The target was a MerR-family DNA-binding transcriptional regulator from Micrococcales, or possibly one domain of it.

Target sequence: MHIGEMAEKSGLSSRTLRHYEDIGLIPATGRTEGGFRVYTDDDFRRLMTIRRMKALNYSTAEMGELLALLDIVESDAPTQQRSDARGTLEALLEDARIRREKLARQVERADEFLGILRTRLG

Starting minibinder sequence: NKRVRRLMKLVRKIARILRRARKNGESGAVIRAIKHALAVAKTKLRRAALDSDVSDEVDAFFAQVEAEDQ

Backbone model:
């Protein structure tokens, strides 16, 4: 699919997609003979992973490091290198759980405020 | 807050070690070991920050460390 379709499906601007390609979050692959950029299903899955990380407030640098580790695990890299990447990802899974817990606390605080408003308007 | 401050110092120290290791051309195995240690330290700091209700302060600290690594 072309950049316009990818932007529509992902909910991200074309400028954001281009930026992610420029900094290496999305590989600049899958070009036609004429040089037009085309995105694969793998590219879309990667973008959906990025979108989920944004919801947990990962920075672009943090997303890059996470994606690099995931790429290593799925690659033909030496066994020790893949094992090291898995170990680091396990630590980062705990980090992601903590980020989710922070969001849950924020939702709870928002619900408390909505309760205050309902009482005052009641 | 004493634990949070100690962990902040640790994270910054490991981040500096990683920067020096990259500049010095250390092996991939050395770089991966330092990156793993940094990930563990950051995770401990994020847990401590949430438990102490200072997550916003620690988020700002992580952003500062990230900017220093650029």
């Amino acid at each position: 699919m072309h950049i316009g379709e990818m932007a529509e499906k992902s909910g991200l601007s074309s400028r954001t997609l281009r930026h992610y390609e420029d900094i290496g979050l999305i590989p600049a692959t899958g070009r036609t003979e004429g040089g037009f950029r085309v995105y694969t299903d793998d590219d879309f899955r990667r973008l959906m992973t990025i979108r989920r990380m944004k919801a947990l407030n990962y920075s672009t640098a943090e997303m890059g490091e996470l994606l690099a580790l995931l790429d290593i695990v799925e690659s033909d890299a030496p066994t020790q290198q893949r094992s090291d990447a898995r170990g680091t990802l396990e630590a980062l899974l705990e980090d992601a759980r903590i980020r989710r817990e922070k969001l849950a606390r924020q939702v709870e605080r928002a619900d408390e405020f909505l309760g205050i408003l309902r009482t005052r308007l009641g | 807050n004493k634990r949070v401050r100690r962990l902040m110092k640790l994270v910054r120290k490991i981040a500096r070690i990683l920067r020096r290791a990259r500049k010095n051309g250390e092996s991939g195995a050395v770089i991966r070991a330092i990156k793993h240690a940094l990930a563990v330290a950051k995770t401990k700091l994020r847990r401590a920050a949430l438990d102490s209700d200072v997550s916003d302060e620690v988020d700002a600290f992580f952003a500062q460390v990230e900017a220093e690594d650029q």

All structures and binding effects described here were predicted by computation, and none was measured.

The first mutant changed binder Thr43 to Val and Asp51 to Glu. Thr43 had hydrogen-bonded to the backbone of target Ala91 and rested against Glu94 and Asp95, while Asp51 only grazed target Arg105. The mutant's predicted affinity trailed that of the starting design, which remained the current lead. Val43 kept the packing but had no hydroxyl for the hydrogen bond, and Glu51 made no steady contact. Either change could have been responsible.

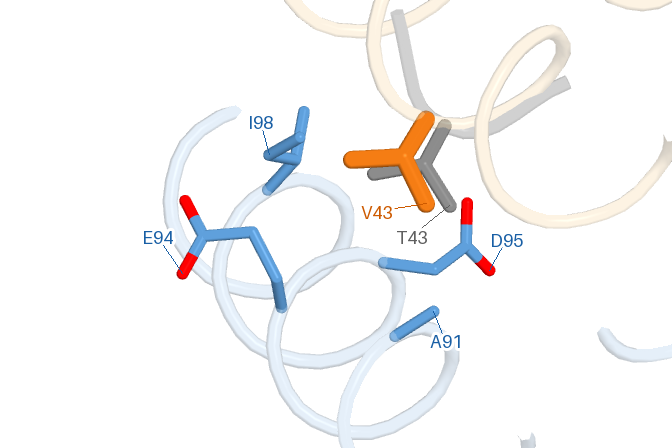
Thr43 to Val near target Ala91, Glu94 and Asp95, with the old side chain gray, the new one orange and target residues blue. In every panel, a dashed line is a polar contact in that particular model; the description keeps to bonds found in a majority of the models.

Binder Ala39, which lay against target Leu92 from helix 2, was changed to Val. Predicted binding improved, and this mutant became the current lead. Val39 reached both Ala91 and Leu92 of the target. Fuller coverage of this nonpolar patch probably outweighed the accompanying loss of the hydrogen bond from binder Thr43.

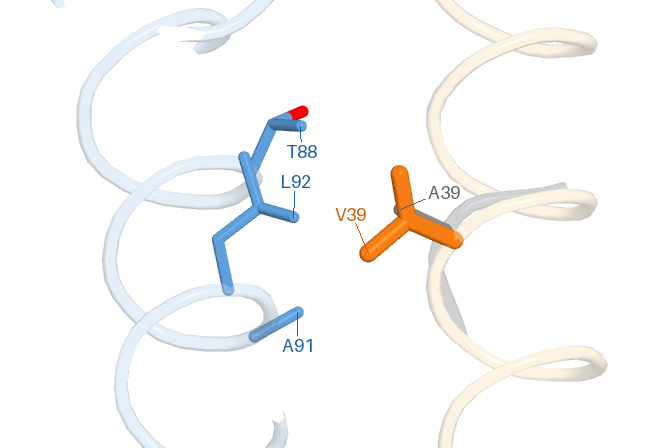
Ala39 to Val beside target Thr88, Ala91 and Leu92.

Binder His36 to Gln was combined with Arg47 to Thr. His36 had hydrogen-bonded to target Thr88, and Arg47 had formed a salt bridge with target Glu94 while lying against Ile98. The computed effect on binding was strongly detrimental. No reliable complex emerged, possibly because two polar anchors on helix 2 were disturbed together.

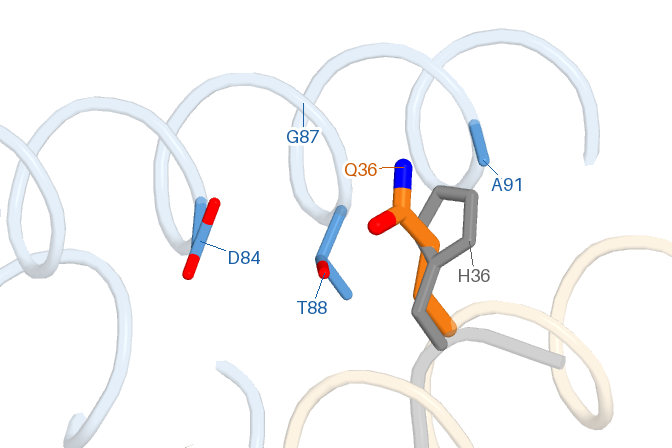
His36 to Gln near target Asp84, Gly87 and Thr88.

The next mutant changed binder Arg46 to His and Leu50 to Ile. Arg46 had paired with target Asp95 and touched Ile98 and Arg99, while Leu50 had nestled among target Ile98, Glu101, Lys102 and Arg105. In the model, this mutant engaged the target far less strongly than the current lead did. His46 offered Asp95 only a hydrogen bond, Ile50 no longer reached Glu101, and binder Asp56 lost its salt bridge to target Lys102. Weaker charge pairing and altered packing may both have contributed.

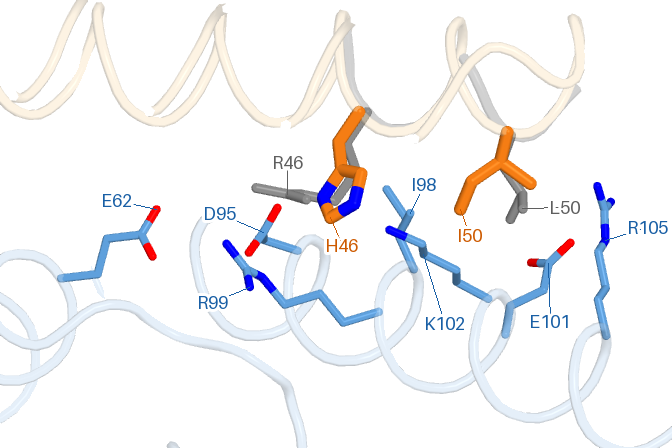
Arg46 to His and Leu50 to Ile among target Asp95, Ile98, Glu101 and Lys102.

Binder Arg46 to Leu and Arg47 to Tyr replaced the partners of target Asp95 and Glu94, respectively. Swapped into the current lead, these changes severely impaired predicted binding. The binder could not be placed with confidence, plausibly because neither new side chain could balance those acidic residues.

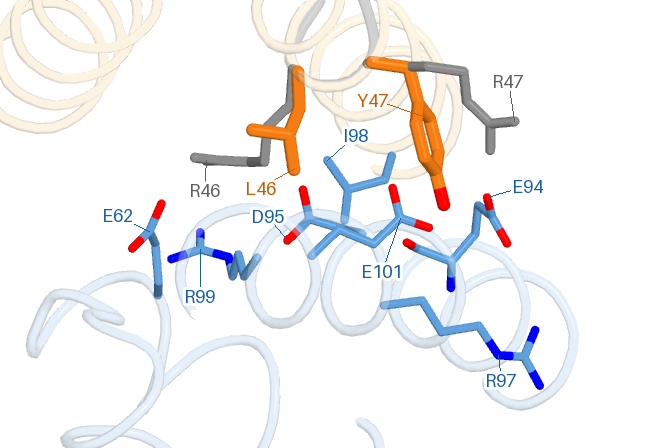
Arg46 to Leu and Arg47 to Tyr, overlaid on the earlier design's pose near target Glu94, Asp95 and Ile98.

Binder Ala15 to Lys was paired with Thr43 to Val. Ala15, in helix 1, had no steady target contact, and Thr43 by then only packed against target Glu94 and Asp95. The predicted affinity exceeded that of the current lead, and both changes were carried forward. Val43 kept that packing and Lys15 stayed off the target, while binder Lys35 lost a salt bridge to target Glu65 and binder Val39 lost touch with target Ala91. These contacts did not explain the gain, although Val43 may have cost less now that there was no hydrogen bond to forfeit.

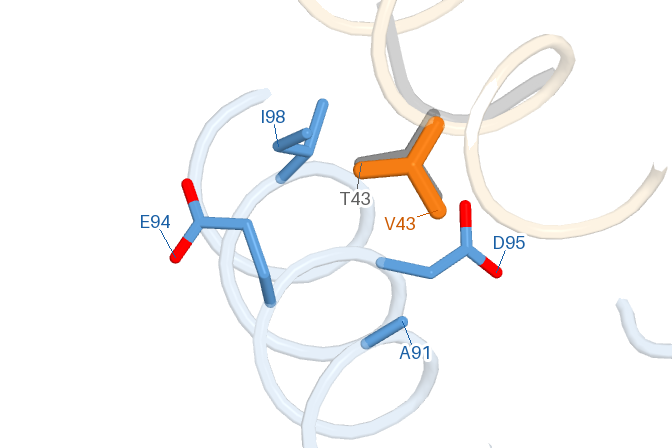
Thr43 to Val beside target Glu94 and Asp95.

Binder His36 to Asn and Arg47 to Tyr altered the hydrogen-bond partner of target Thr88 and an arginine that now bridged target Glu94 and Glu101. Predicted binding deteriorated sharply, and no dependable pose was found. The shorter Asn may have fallen short of Thr88, and Tyr brought no positive charge to the glutamates.

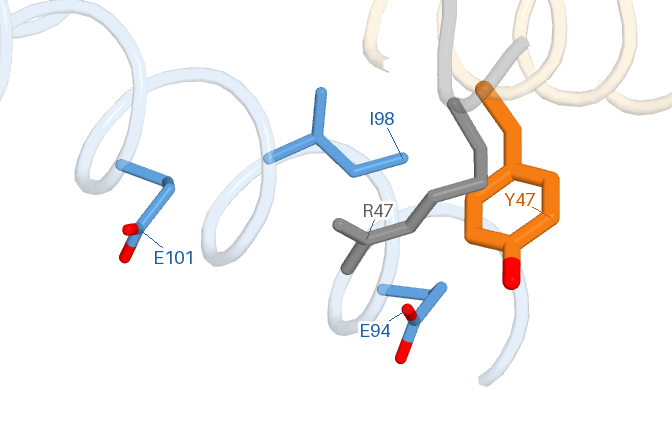
Arg47 to Tyr near target Glu94, Ile98 and Glu101.

Another mutant changed binder Val39 to Thr and Arg47 to Leu. Val39 had rested on target Thr88 and Leu92, and Arg47 had lain across target Ile98 between the two glutamates. The predicted effect was highly unfavorable, and the binding geometry was left uncertain. Thr would put a hydroxyl on a largely nonpolar patch, while Leu might suit Ile98 but could form no salt bridge.

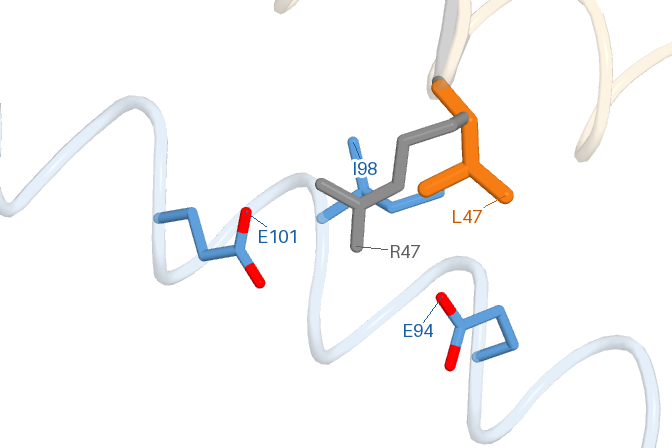
Arg47 to Leu, overlaid on the earlier design's pose near target Glu94, Ile98 and Glu101.

Binder Arg22, a helix 1 residue without steady target contact, was changed to Lys. This mutant was predicted to engage the target about as strongly as the current lead, which was retained. Lys22 also stayed off the target, so the exchange of like charges probably mattered little.

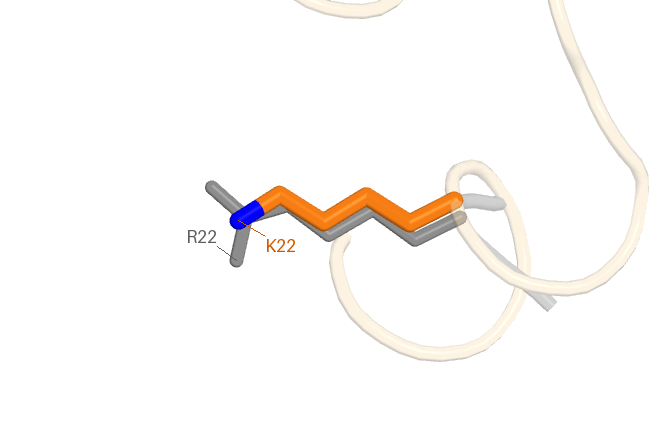
Arg22 to Lys, with no target residue close enough to be drawn.

Binder Arg32 to Gln was combined with Val40 to Ile. Arg32 had lain against target Gln81 and formed a salt bridge with Asp84, whereas Val40 only brushed target Ala91. Introduced into the current lead, the pair impaired computed binding. Gln32 made no lasting contact and Ile40 remained marginal, making the lost salt bridge the likelier cause.

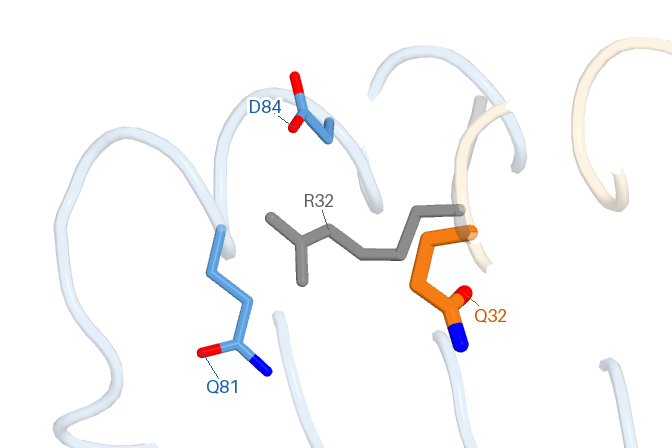
Arg32 to Gln near target Gln81 and Asp84.

Binder Val39 to Ala and Glu66 to Ser were tested together. Val39 had covered target Thr88 and Leu92, while Glu66, in helix 3, had hydrogen-bonded to target Ser59 and touched Ala61. The predicted affinity fell far below that of the current lead. Ala39 scarcely reached its neighbors, and Ser66 lost the hydrogen bond and only skimmed Ala61. Both side chains appeared too short, consistent with the earlier benefit of Val39.

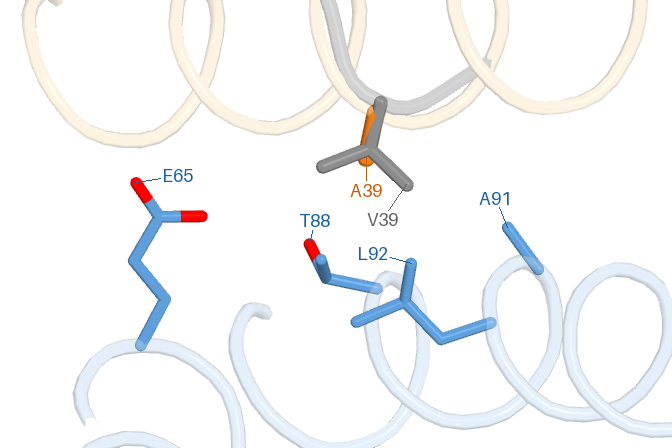
Val39 to Ala beside target Thr88 and Leu92.

The next mutant changed binder Arg47 to Leu and Asp53 to Glu. Arg47 had paired with target Glu94 and Glu101, and Asp53, in a loop, with target Arg109. Predicted binding worsened greatly, with no trustworthy placement of the binder. Because Glu53 preserved its charge, suspicion fell mainly on the loss of Arg47, although that change was not isolated.

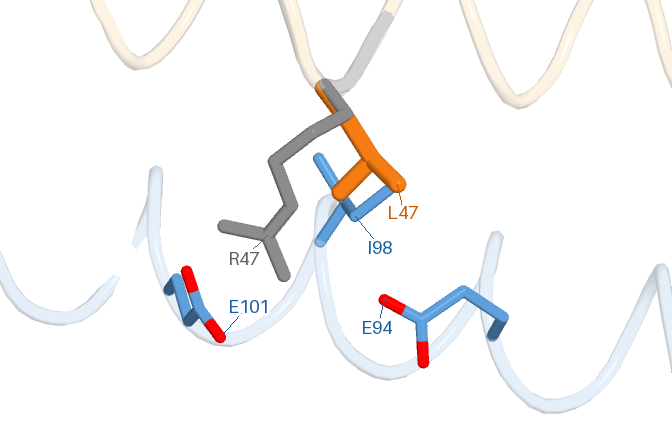
Arg47 to Leu, overlaid on the earlier design's pose beside target Glu94, Ile98 and Glu101.

Binder His36, the hydrogen-bond partner of target Thr88, was changed to Gln on its own. The modelled effect on binding was detrimental. Gln36 only grazed target Asp84, Gly87 and Thr88, suggesting that the rigid imidazole presented its polar atoms better than a flexible amide. The loss was milder than when Arg47 to Thr had accompanied it in an earlier lead, again implicating that arginine.

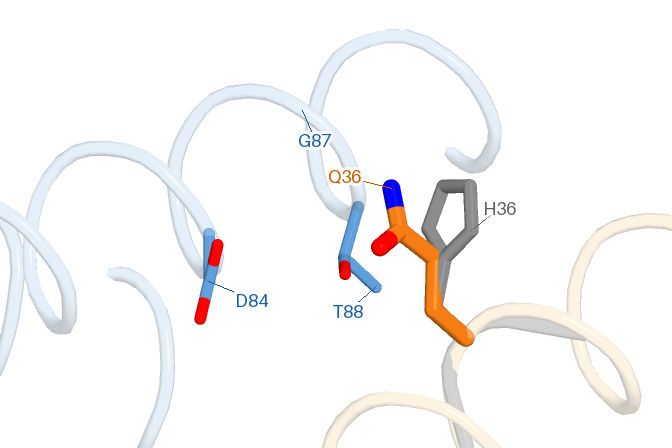
His36 to Gln beside target Asp84, Gly87 and Thr88.

Binder Val39, seated on target Thr88 and Leu92, was changed to Pro. The mutant was predicted to engage the target much less strongly than the current lead did, and it yielded no credible complex. Proline lacks a backbone amide hydrogen and probably distorted helix 2, which carried most of the interface.

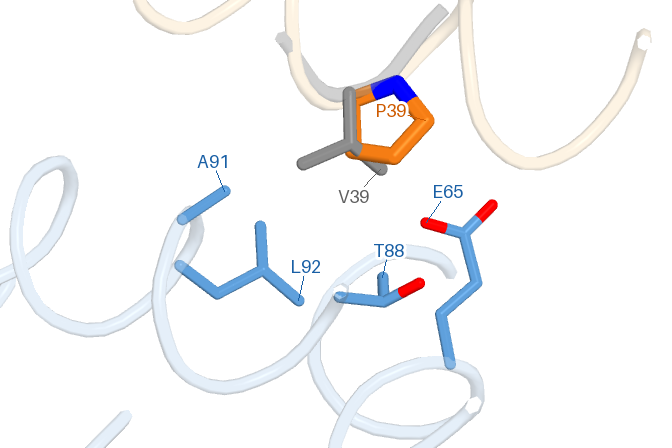
Val39 to Pro near target Thr88, Ala91 and Leu92.

Binder Val40 to Glu was paired with Leu50 to Asn. Val40 had lightly touched target Ala91, and Leu50 had packed among target Ile98, Glu101, Lys102 and Arg105. Placed in the current lead, the changes weakened predicted binding. Glu40 remained peripheral, while Asn50 kept Ile98 and hydrogen-bonded to Glu101 and Arg105 but lost Lys102. These polar contacts may have been a poor trade for leucine's broader packing.

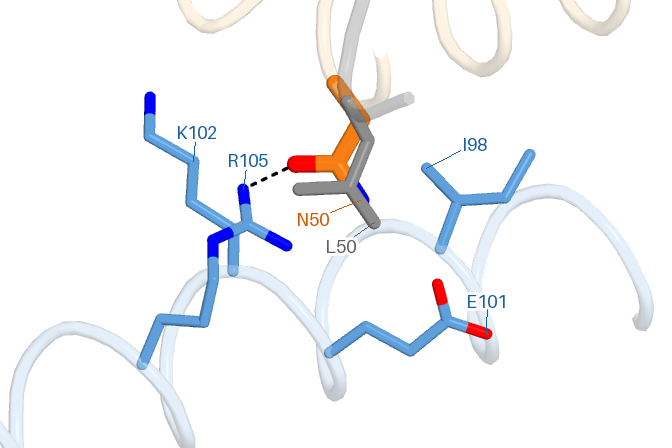
Leu50 to Asn among target Ile98, Glu101, Lys102 and Arg105.

Binder Arg46 to Trp and Glu66 to Arg replaced the salt-bridge partner of target Asp95 and the hydrogen-bond partner of target Ser59. The computed affinity trailed that of the current lead by a wide margin, and no pose could be assigned reliably. Trp was bulky and uncharged, and any attraction between Arg66 and nearby target Glu62 apparently failed to compensate.

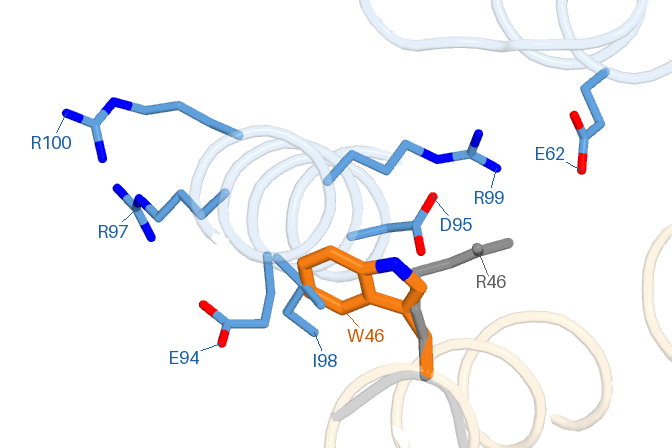
Arg46 to Trp, overlaid on the earlier design's pose near target Glu62, Asp95, Ile98 and Arg99.

Binder Ala49 to Gly, in helix 2, was combined with Phe61 to Trp, in helix 3. Neither original residue touched the target consistently. Predicted binding improved, and this mutant became the current lead. Neither new residue made steady contact, so any benefit was presumably indirect, perhaps through the packing of the binder's helices, and could not be assigned to one change.

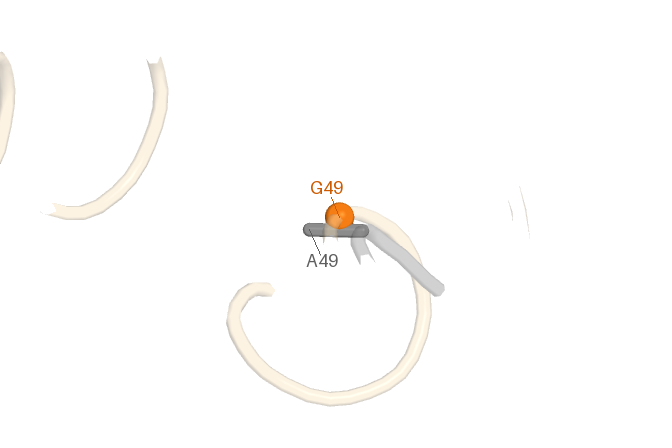
Ala49 to Gly, with no target residue near enough to be drawn.

Binder Arg46 to Lys was paired with Glu66 to Leu. Arg46 now bridged target Glu62 as well as Asp95, and Glu66 still contacted target Ser59 and Ala61. The predicted effect was severely detrimental. The binder shifted and both new residues lost steady contact, while binder Arg32 left target Gln81 and binder Val43 left target Asp95. Positive charge alone may have been insufficient at position 46, although the loss of the Glu66 hydrogen bond could also have been responsible.

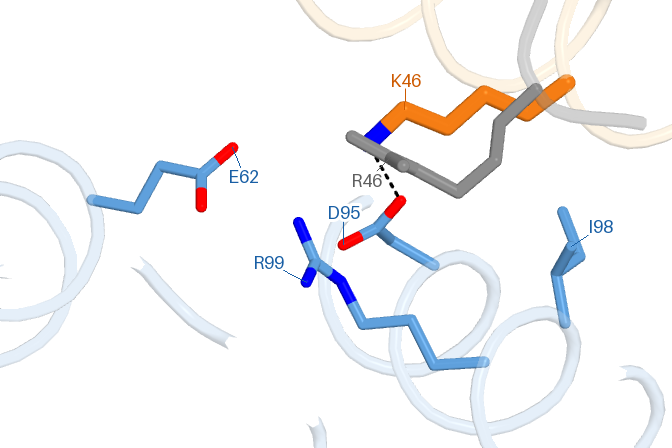
Arg46 to Lys near target Glu62, Asp95, Ile98 and Arg99.

The best design overall carried Ala15 to Lys, Ala39 to Val, Thr43 to Val, Ala49 to Gly and Phe61 to Trp. It was predicted to bind far better than the starting design, with a confidently modelled interface.

Final sequence: NKRVRRLMKLVRKIKRILRRARKNGESGAVIRAIKHALVVAKVKLRRAGLDSDVSDEVDAWFAQVEAEDQ

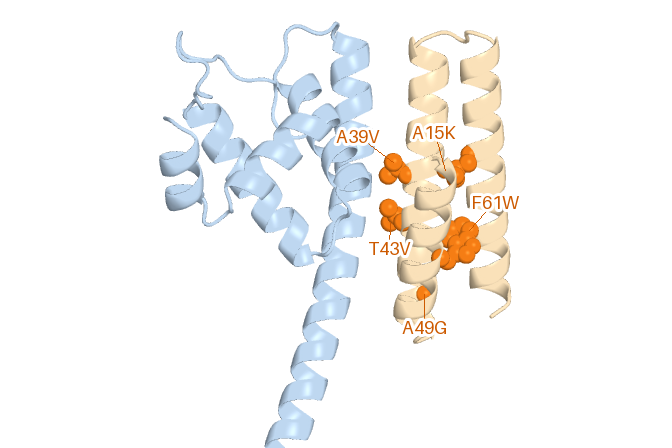
The final complex, with the target pale blue, the binder pale orange and side chains differing from the start as orange spheres.

The predictions favored an intact binder helix 2 presenting arginines to the target's acidic residues: Arg32 to Asp84, Arg46 to Glu62 and Asp95, and Arg47 to Glu94 and Glu101. Along that helix, they favored His36 for a hydrogen bond to target Thr88, a compact nonpolar Val39 on target Thr88 and Leu92, and Leu50 against target Ile98 and its neighbors, with Val accommodated at position 43. Beyond it, the best design retained acidic Asp53 opposite target Arg109, Asp56 and Asp59 opposite target Lys102, and Glu66 reaching target Ser59. The models disfavored Gln at binder position 36 and Ala or Pro at 39. Every mutant lacking Arg46 or Arg47 was predicted to bind far worse, so replacing either appeared the chief thing to avoid, although each was altered only alongside another change.